The target is tRNA lysidine(34) synthetase TilS, a bacterial enzyme that modifies a transfer RNA so that it reads the correct codon; the chain shown may be only one domain of it. The binder is an antibody Fv, made of a heavy-chain variable domain (HC) and a light-chain variable domain (LC). Residues are numbered sequentially along each chain as shown.

Target sequence: MENNNNVCRLLRNDYIEPLYIRTRKHGDKICSKGMTGHQKVKDIFIDKKIPMKDRDLWPIVVDATDTIIWIPGIKKSKIDKSNKEKYDIILKYY

Starting design: VH: EVQLVESGGGLVQPGGSLRLSCAASEITSDRYVDRWVRQAPGKGLEWVSDITTYGTTHYADSVKGRFSISRDNSKNTMYLQMSDLRAEDTAVYYCARIEKESGEIKKVWGQGTTVTVSS VL: DIQMTQSPASLSASVGDRVTISCQASQDIGDYLNWYQHKPGRAPKLLIFDATKLDTGVPSRFSGSGSGTHFTLTISSLQPEDIATYYCLQTFTFPLTFGGGTKVEIK

Co-folded model of the target and the binder:
């Protein structure tokens, strides 16, 4: 995809390490890139028409505080950097 | 400025239980992780457990099923409930808070509390 | 789990000496490595984060280098207050793991 939700670029000061992958849990929300508020992961999955069987298996990337950084293929958080900005690490979803 | 104070250490028999507390002097952020790290006599540092503001927990393999980390947000205090204690759990236990504030990451440590598991 | 191997386990050096401590990870951890100084009776103190970055207030005689699997902490001119045990910590993934430590003493 050209919007490239399969790639997430981060500055280390914008998250608390380690990053880890989990599945969704009740009340999950993400501060989406370009927004000032939070979106519920439930609503994002509905809006993206993710099949119900896939929602509980979908990877969610979080930092050590359990803050959602990236929902691979679907949504990036406000801390995602463009390829024109400085970043320390790049994460890719295949 | 956040300060952390551990308490609850002491002498306990093998198989016993003990609860450690880590009281924070103030709340400065809603995005942080609280951490326990221990050092057994003559040994190196060992990470024990993390808990987030949101209640997500992580444990070292050495303590899974025996230790339980929790938080009382009304008291700004985290707890480490230790059960089925063993001689190898004898250590100084340090609490720490890692938080993000205004784009900075801050790490604060307590002074430690001693747990001795001995018959 | 990622194992962190430090060497040497201990060393003794004179004031003013250059001291080098190494740390090796059992897998590639990128730059996700911190160095801590620990003195008896005190909390651990962060010296270096992200393998090479000096924490605020840490003397410039401390430096870190390395990436991937091999990392080094260097004290360019050892001072009496540097007597401590030094630990590396990987922060790439849970569970977090420390190296075994390097005890530094003055001759």
């Amino acid at each position: 995809m050209e919007n490239n939700n399969n790639v997430c670029r981060l500055l280390r000061n914008d998250y608390i390490e380690p990053l880890y992958i989990r599945t969704r849990k009740h009340g999950d929300k993400i501060c989406s890139k370009g927004m000032t508020g939070h979106q519920k992961v439930k609503d994002i999955f509905i809006d993206k028409k993710i099949p119900m069987k896939d929602r509980d298996l979908w990877p969610i990337v979080v930092d050590a505080t359990d803050t959602i950084i990236w929902i691979p293929g679907i949504k990036k958080s406000k801390i995602d950097k463009s390829n024109k900005e400085k970043y320390d690490i790049i994460l890719k979803y295949y | 400025e956040v300060q952390l104070v551990e308490s609850g250490g002491g002498l306990v028999q093998p198989g016993g239980s003990l609860r450690l507390s880590c009281a924070a002097s103030e709340i400065t952020s809603d995005r942080y992780v609280d951490r326990w790290v221990r050092q057994a006599p003559g040994k190196g540092l060992e990470w024990v457990s993390d808990i987030t503001t949101y209640g997500t927990t992580h444990y070292a393999d050495s303590v899974k099923g025996r230790f339980s980390i929790s938080r009382d947000n009304s008291k700004n205090t985290m707890y480490l409930q230790m059960s089925d204690l063993r001689a190898e759990d004898t250590a100084v236990y340090y609490c720490a808070r890692i938080e993000k504030e205004s784009g900075e990451i801050k790490k604060v440590w307590g002074q430690g509390t001693t747990v001795t598991v001995s018959s | 789990d990622i194992q962190m191997t430090q060497s040497p386990a201990s060393l003794s050096a004179s004031v003013g000496d250059r001291v080098t401590i190494s740390c090796q990870a059992s897998q590639d951890i990128g730059d996700y490595l911190n160095w801590y100084q620990h003195k008896p009776g005190r909390a651990p103190k962060l010296l270096i984060f992200d393998a090479t970055k000096l924490d605020t207030g840490v003397p410039s005689r401390f430096s870190g280098s390395g990436s991937g699997t091999h990392f080094t902490l260097t004290i360019s001119s050892l001072q009496p207050e540097d007597i401590a045990t030094y630990y590396c910590l990987q922060t790439f993934t849970f569970p977090l793991t420390f190296g075994g430590g390097t005890k530094v003493e003055i001759k």

All structures and outcomes here are computed, not measured: the effects described are plausible predictions from a structural model, and none has been verified.

The starting design sits on a mostly polar, charged surface with a few greasy patches. On the heavy chain, Arg31 reaches target Asp14, Asp63, Thr65 and Thr67, while Thr52 and Thr56 meet a patch formed by Lys25, Thr65 and Asp66. Lys100 pairs with Asp14, and Ile98 and Ile105 rest near Ile16. On the light chain, Asp50 forms a salt bridge with target Arg12, Tyr32 touches Arg12, Tyr15 and Glu17, and Phe94 and Leu96 cover Pro18, with Phe94 also touching Tyr20. Each variant below is compared with the current lead, the best design so far.

The first variant carries two HC replacements in CDR-H2, Thr52→Ser and Thr56→Ile. It will presumably show predicted binding on par with the current lead, which stays in place. Ser52 keeps its contact with target Thr65 but loses Asp66. Ile56 still lies against Lys25 and Asp66, but its hydrocarbon side chain cannot keep the hydrogen bonds Thr56 made to both. New contacts appear elsewhere, including a salt bridge from LC Asp31 to target Arg12, and these may offset the loss.

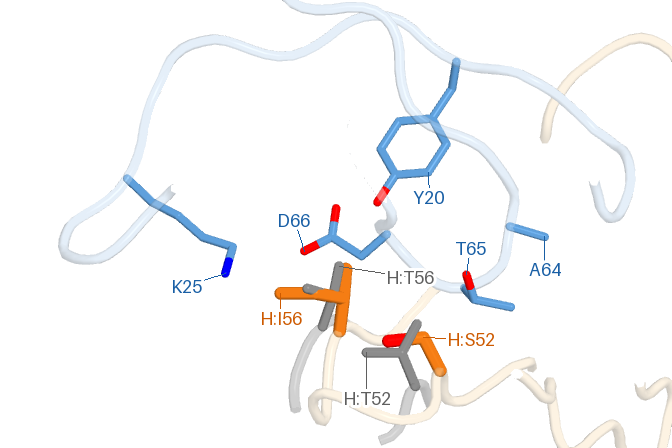
HC Thr56→Ile and Thr52→Ser beside target Tyr20, Lys25, Ala64, Thr65 and Asp66, with old side chains in gray, new ones in orange and the target in blue. Only one of the repeated predictions is pictured each time, with dashes for its possible hydrogen bonds; the text counts only contacts that most of the models share.

Next come HC Val33→Trp in CDR-H1 and HC Thr56→His in CDR-H2. Given these two replacements, the model would expect binding that is diminished, and the lead is unchanged. Val33 makes only slight contact with target Ile16, Ala64 and Thr65, whereas Thr56 hydrogen-bonds to Lys25 and Asp66. The model finds no reliable placement for either new side chain, so contacts cannot explain the result. The bulk of Trp33 may be hard to accommodate, but the two replacements are not separated.

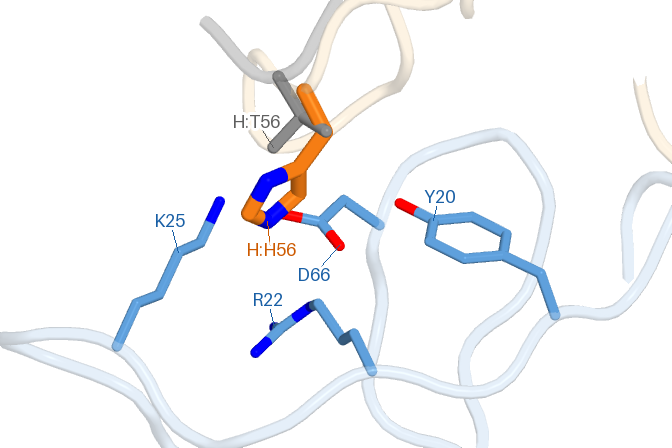
HC Thr56→His laid onto the earlier design's pose, near target Tyr20, Arg22, Lys25 and Asp66.

The following variant combines HC Arg31→His and HC Thr52→Asn. Once both are introduced, the predicted interaction between this binder and the target persists essentially unaltered, and the lead stays. His31 keeps only its contact with target Thr65, losing the salt bridge to Asp63 and the hydrogen bonds to Thr67 and the Asp14 backbone. Asn52 gains a hydrogen bond to the backbone of Ala64 and still touches Thr65. One reading is that the polar Asn52 side chain helps compensate for what Arg31 gave, though the pair cannot be untangled.

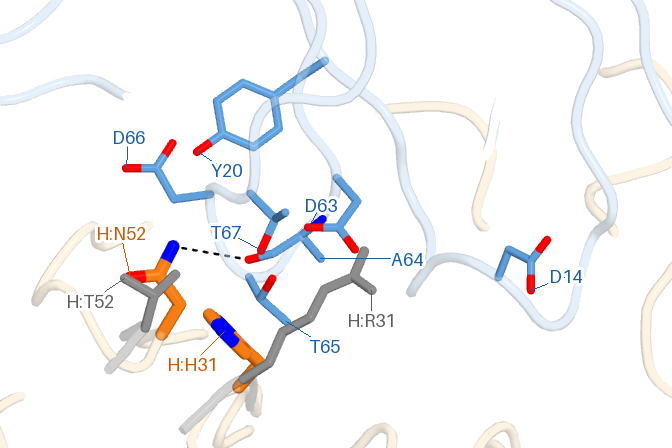
HC Arg31→His and Thr52→Asn near target Asp14, Tyr20, Asp63, Ala64, Thr65, Asp66 and Thr67.

A single light-chain replacement follows in CDR-L3: Phe94→Trp. With it, the overall complex seems more tightly bound in the model, and this variant becomes the current lead. Phe94 already covers target Pro18 and Tyr20; Trp94 keeps both and extends to Ala64. The likely reason is the larger aromatic surface, which suits this greasy patch. LC Lys53 also gains a salt bridge to target Asp88, while HC His58 lets go of Tyr20.

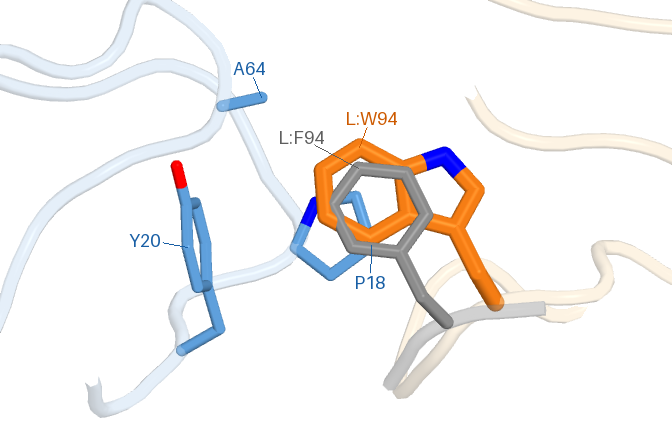
LC Phe94→Trp against target Pro18, Tyr20 and Ala64.

HC Tyr32→Phe, in CDR-H1, removes one hydroxyl group. By the model's reckoning, this variant is as good a binder as the current lead, which is kept. Tyr32 only grazes target Ile16 and Thr65, and Phe32 grazes Thr65 alone. Since the hydroxyl makes no listed contact with the target, its loss would be expected to cost little.

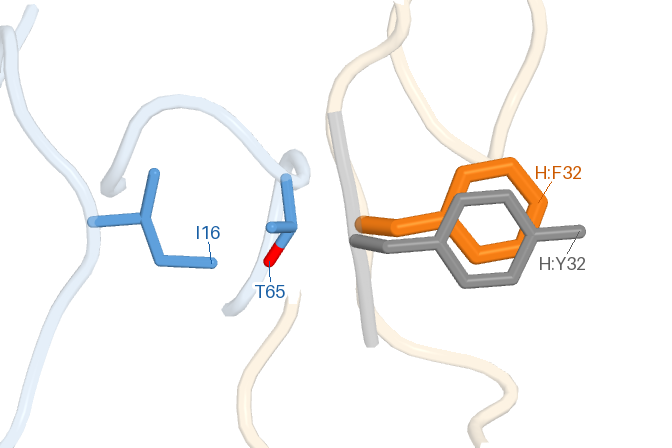
HC Tyr32→Phe near target Ile16 and Thr65.

Two replacements then arrive together, HC Gly103→Gln in CDR-H3 and LC Leu96→Gln in CDR-L3. Here is what they do to this binder in the model: they lower predicted affinity, so the lead stays. Gln103 gains a hydrogen bond to target Asn13, but through its backbone rather than its new side chain. Leu96 had rested firmly against Pro18, and Gln96 makes only marginal contact there. A polar side chain is probably a poorer match for proline, although Gly103→Gln may share the blame.

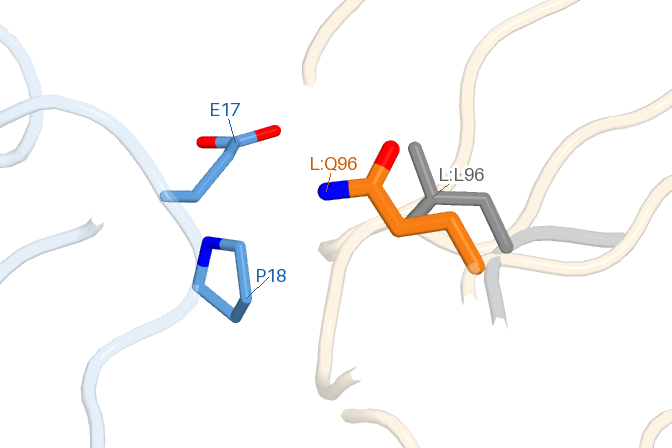
LC Leu96→Gln near target Glu17 and Pro18.

The next variant pairs HC Thr52→Asn, seen once before, with LC Asp50→Tyr in CDR-L2. It is predicted to show much stronger binding than the current lead, and it takes over that role. Asp50 forms a salt bridge with target Arg12 but also places its negative charge near that of Glu17. Tyr50 trades the salt bridge for contact with both residues and a hydrogen bond to Glu17. Asn52 hydrogen-bonds to the Ala64 backbone and keeps its bond to Asp66. Removing the repulsion at Glu17 is a plausible contributor, but the gain belongs to the pair.

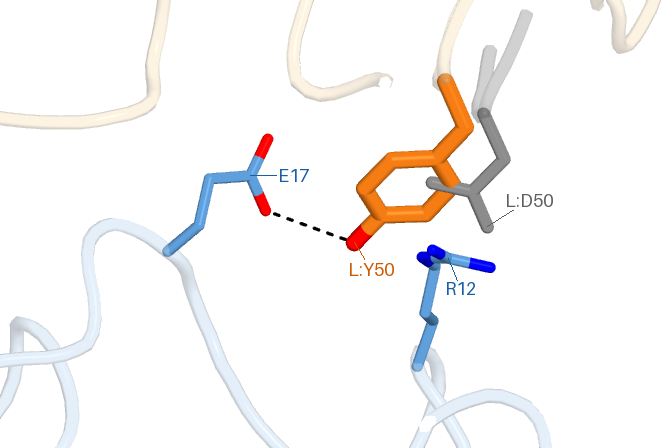
LC Asp50→Tyr between target Arg12 and Glu17.

LC Trp94→Met now changes the light-chain position that faces Pro18. Given this replacement, the model would expect binding that is greatly diminished, and the lead holds. Met94 still touches Pro18 but loses Tyr20 and Ala64. HC His58 regains Tyr20, yet HC Asn52 loses its hydrogen bond to Asp66. The flexible, non-aromatic Met side chain is probably a poor substitute for the broad face of Trp.

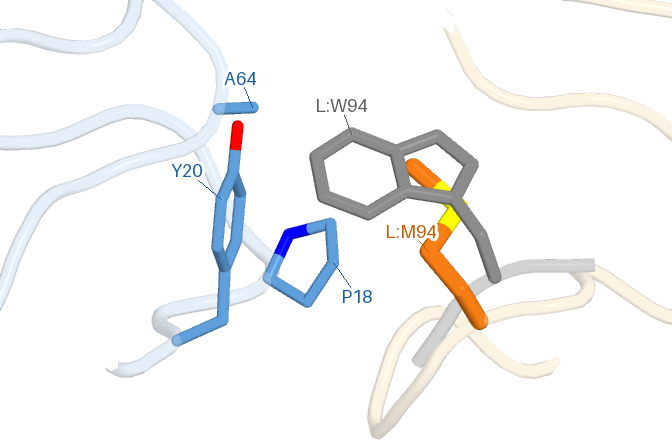
LC Trp94→Met beside target Pro18, Tyr20 and Ala64.

HC His58→Phe comes with LC Tyr50→Asp, which brings back the original acid. Once both are introduced, the interaction between this binder and the target weakens in the model, and the lead is retained. Phe58 gains contact with target Tyr20, where His58 had nothing steady. Asp50 recovers its salt bridge to Arg12, but again lies near acidic Glu17, and now Asp88 too. HC Asn52 and Thr56 both lose hydrogen bonds to Asp66. Crowding of negative charge may explain the drop, though Phe58 is not ruled out.

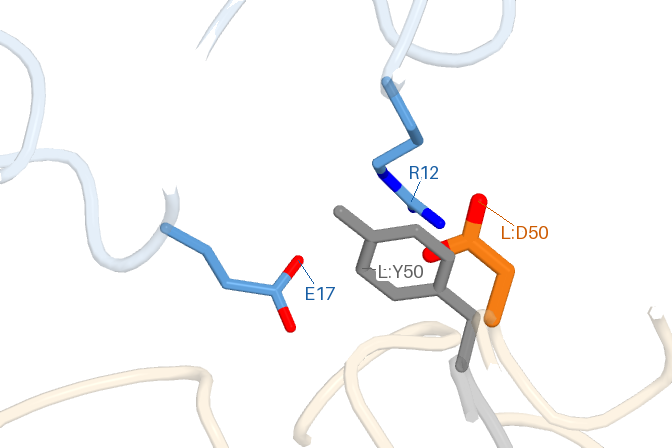
LC Tyr50→Asp near target Arg12 and Glu17.

Two neighbors in CDR-L1 change next: LC Asp31→Asn and LC Tyr32→Asp. With these replacements, the overall complex seems more loosely bound in the model, so the lead remains. Asn31 gives up the salt bridge Asp31 made to target Arg12. Asp32 forms one with Arg12 instead, but loses Tyr32's hydrogen bond to Tyr15 and sits close to Glu17. The Arg12 pairing is thus preserved, which hints that the lost aromatic ring and the added negative charge matter more.

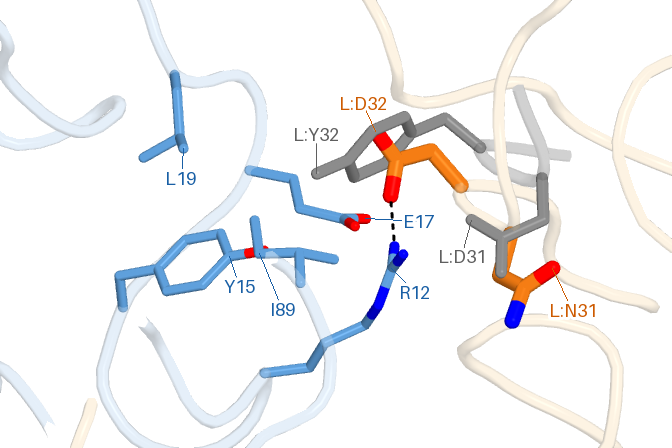
LC Tyr32→Asp and Asp31→Asn near target Arg12, Tyr15, Glu17, Leu19 and Ile89.

HC Val33→Leu is combined with another change at the same light-chain site, LC Asp31→Ser. By the model's reckoning, this variant is a stronger binder than the current lead, and it replaces it. Leu33 leaves target Ala64 and settles against Ile16, a match of one greasy side chain with another. Ser31 makes no steady contact, so the salt bridge to Arg12 is gone. LC Tyr32 gains Ile89, while LC Tyr50 gives up Glu17. The longer Leu may be what helps, but neither replacement is tried alone.

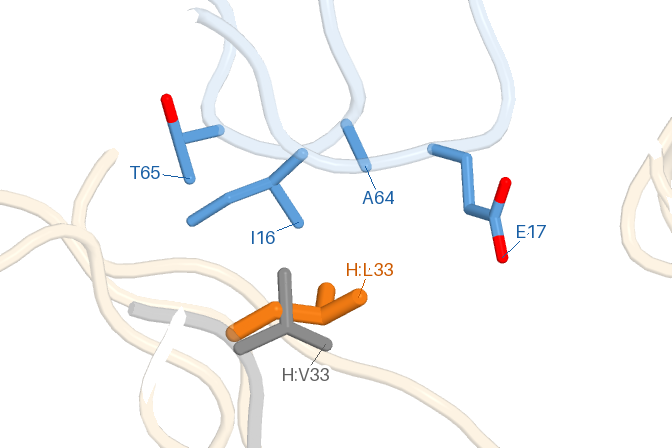
HC Val33→Leu near target Ile16, Glu17, Ala64 and Thr65.

The heavy chain then takes two methionines, Leu33→Met and Tyr54→Met. Here is what they do to this binder by prediction: they keep affinity about unchanged, and the lead stays. Met33 moves from target Ile16 to Ala64. Tyr54, in CDR-H2, touches Lys25 and Asp66 and hydrogen-bonds to Asp28; Met54 retains only Asp66. The contacts show a loss that the outcome does not reflect, and they do not explain why.

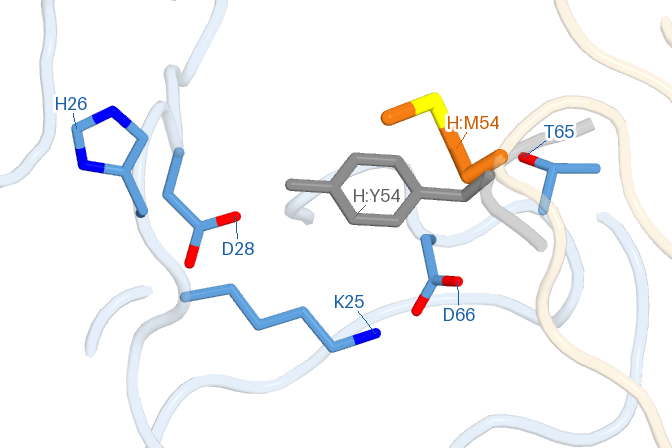
HC Tyr54→Met near target Lys25, His26, Asp28, Thr65 and Asp66.

HC Ile105→Asp puts a charge into CDR-H3. The variant will presumably show predicted binding on par with the current lead, which is kept. Ile105 touches target Asn13; Asp105 gives that up for a salt bridge with Arg12. HC Lys100 shifts its hydrogen bonding from the Asp14 backbone to the backbones of Asn13 and Tyr15. The new charge pairing probably balances the lost contact.

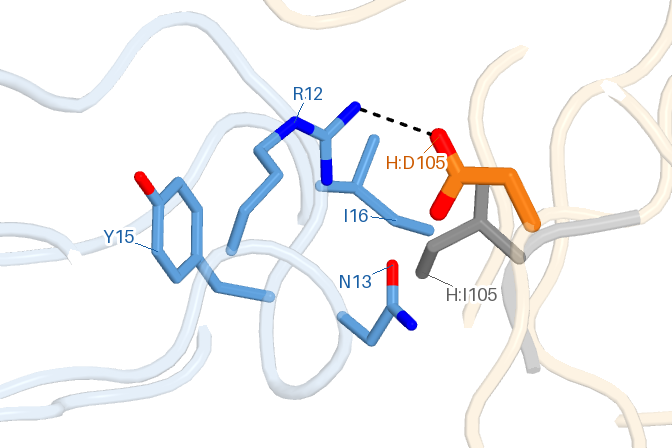
HC Ile105→Asp near target Arg12, Asn13, Tyr15 and Ile16.

Two light-chain replacements follow, Lys53→Ser and Trp94→Phe. Given both, the model would expect binding that is greatly diminished, and the lead is unchanged. Ser53 exchanges a salt bridge with target Asp88 for a hydrogen bond to Arg12. Phe94 keeps Pro18 but loses Tyr20 and Ala64. The smaller aromatic surface is a likely factor, in line with the earlier gain from Phe94→Trp, but the loss of Lys53's charge may add to it.

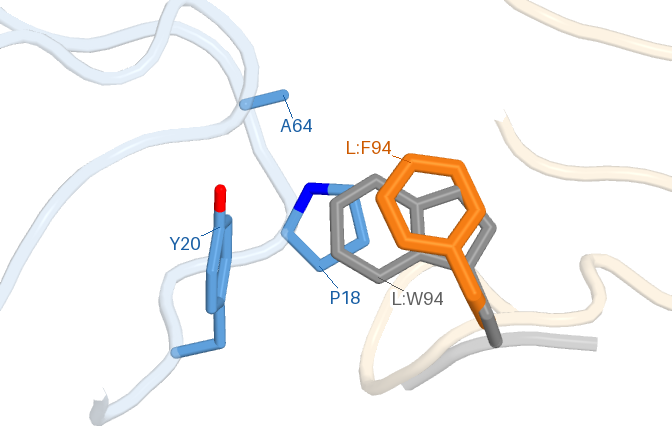
LC Trp94→Phe beside target Pro18, Tyr20 and Ala64.

HC Tyr32→Phe returns, now on the newer lead. Once it is introduced, the predicted interaction between this binder and the target again persists unaltered, and the lead stays. Both side chains merely brush target Thr65, so the hydroxyl again appears dispensable.

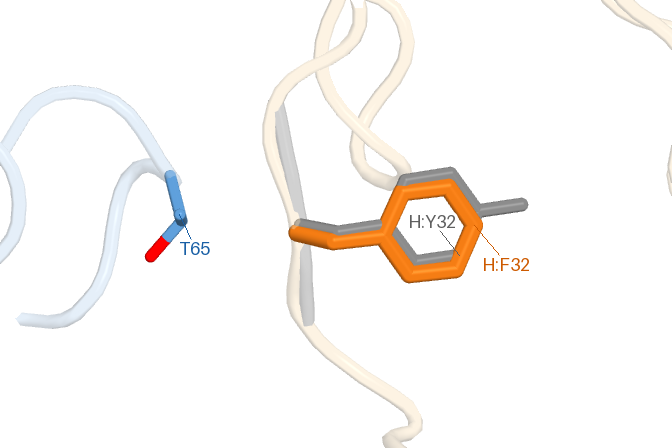
HC Tyr32→Phe near target Thr65.

The overall best is therefore the variant that introduced HC Val33→Leu and LC Asp31→Ser. It also carries HC Thr52→Asn, LC Asp50→Tyr and LC Phe94→Trp, and is predicted to bind far better than the starting design.

Final design: VH: EVQLVESGGGLVQPGGSLRLSCAASEITSDRYLDRWVRQAPGKGLEWVSDINTYGTTHYADSVKGRFSISRDNSKNTMYLQMSDLRAEDTAVYYCARIEKESGEIKKVWGQGTTVTVSS VL: DIQMTQSPASLSASVGDRVTISCQASQDIGSYLNWYQHKPGRAPKLLIFYATKLDTGVPSRFSGSGSGTHFTLTISSLQPEDIATYYCLQTFTWPLTFGGGTKVEIK

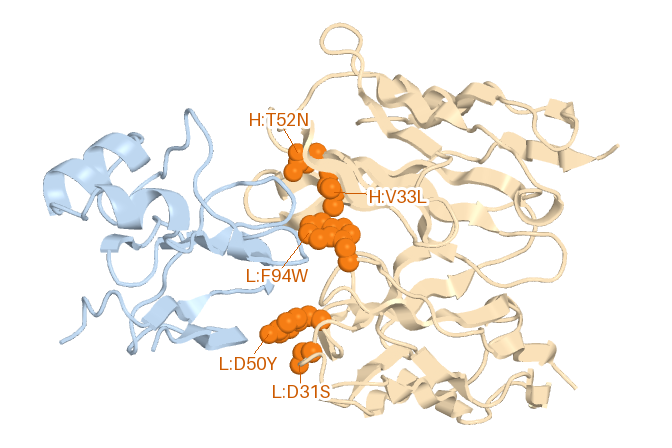
The whole final complex, with the target in pale blue, the binder in pale orange and the side chains that differ from the start as orange spheres.

What this target wants, as far as the predictions favor anything, is a broad aromatic side chain at LC 94, over Pro18, Tyr20 and Ala64. This is the best-supported lesson: in the model, Trp beats Phe when changed alone, and Met is much worse. At LC 50, beside Arg12 and Glu17, the predictions favor Tyr over Asp in both directions of exchange, though always with a second replacement present. LC 32 appears to want its Tyr and LC 96 a greasy Leu against Pro18, each judged from one paired variant.

On the heavy chain, Asn at position 52 suits the polar patch of Ala64 backbone, Thr65 and Asp66, but its share of the predicted gain is unproven. Position 33 seems to favor a mid-sized greasy side chain such as Leu, with Met perhaps equivalent and Trp doubtful. HC 32 tolerates Phe, and HC 105 accepts either Ile or Asp. What the predictions advise avoiding is extra negative charge from the light chain near Glu17 and Asp88, even where it can pair with Arg12, and any shrinking of the aromatic surface at LC 94.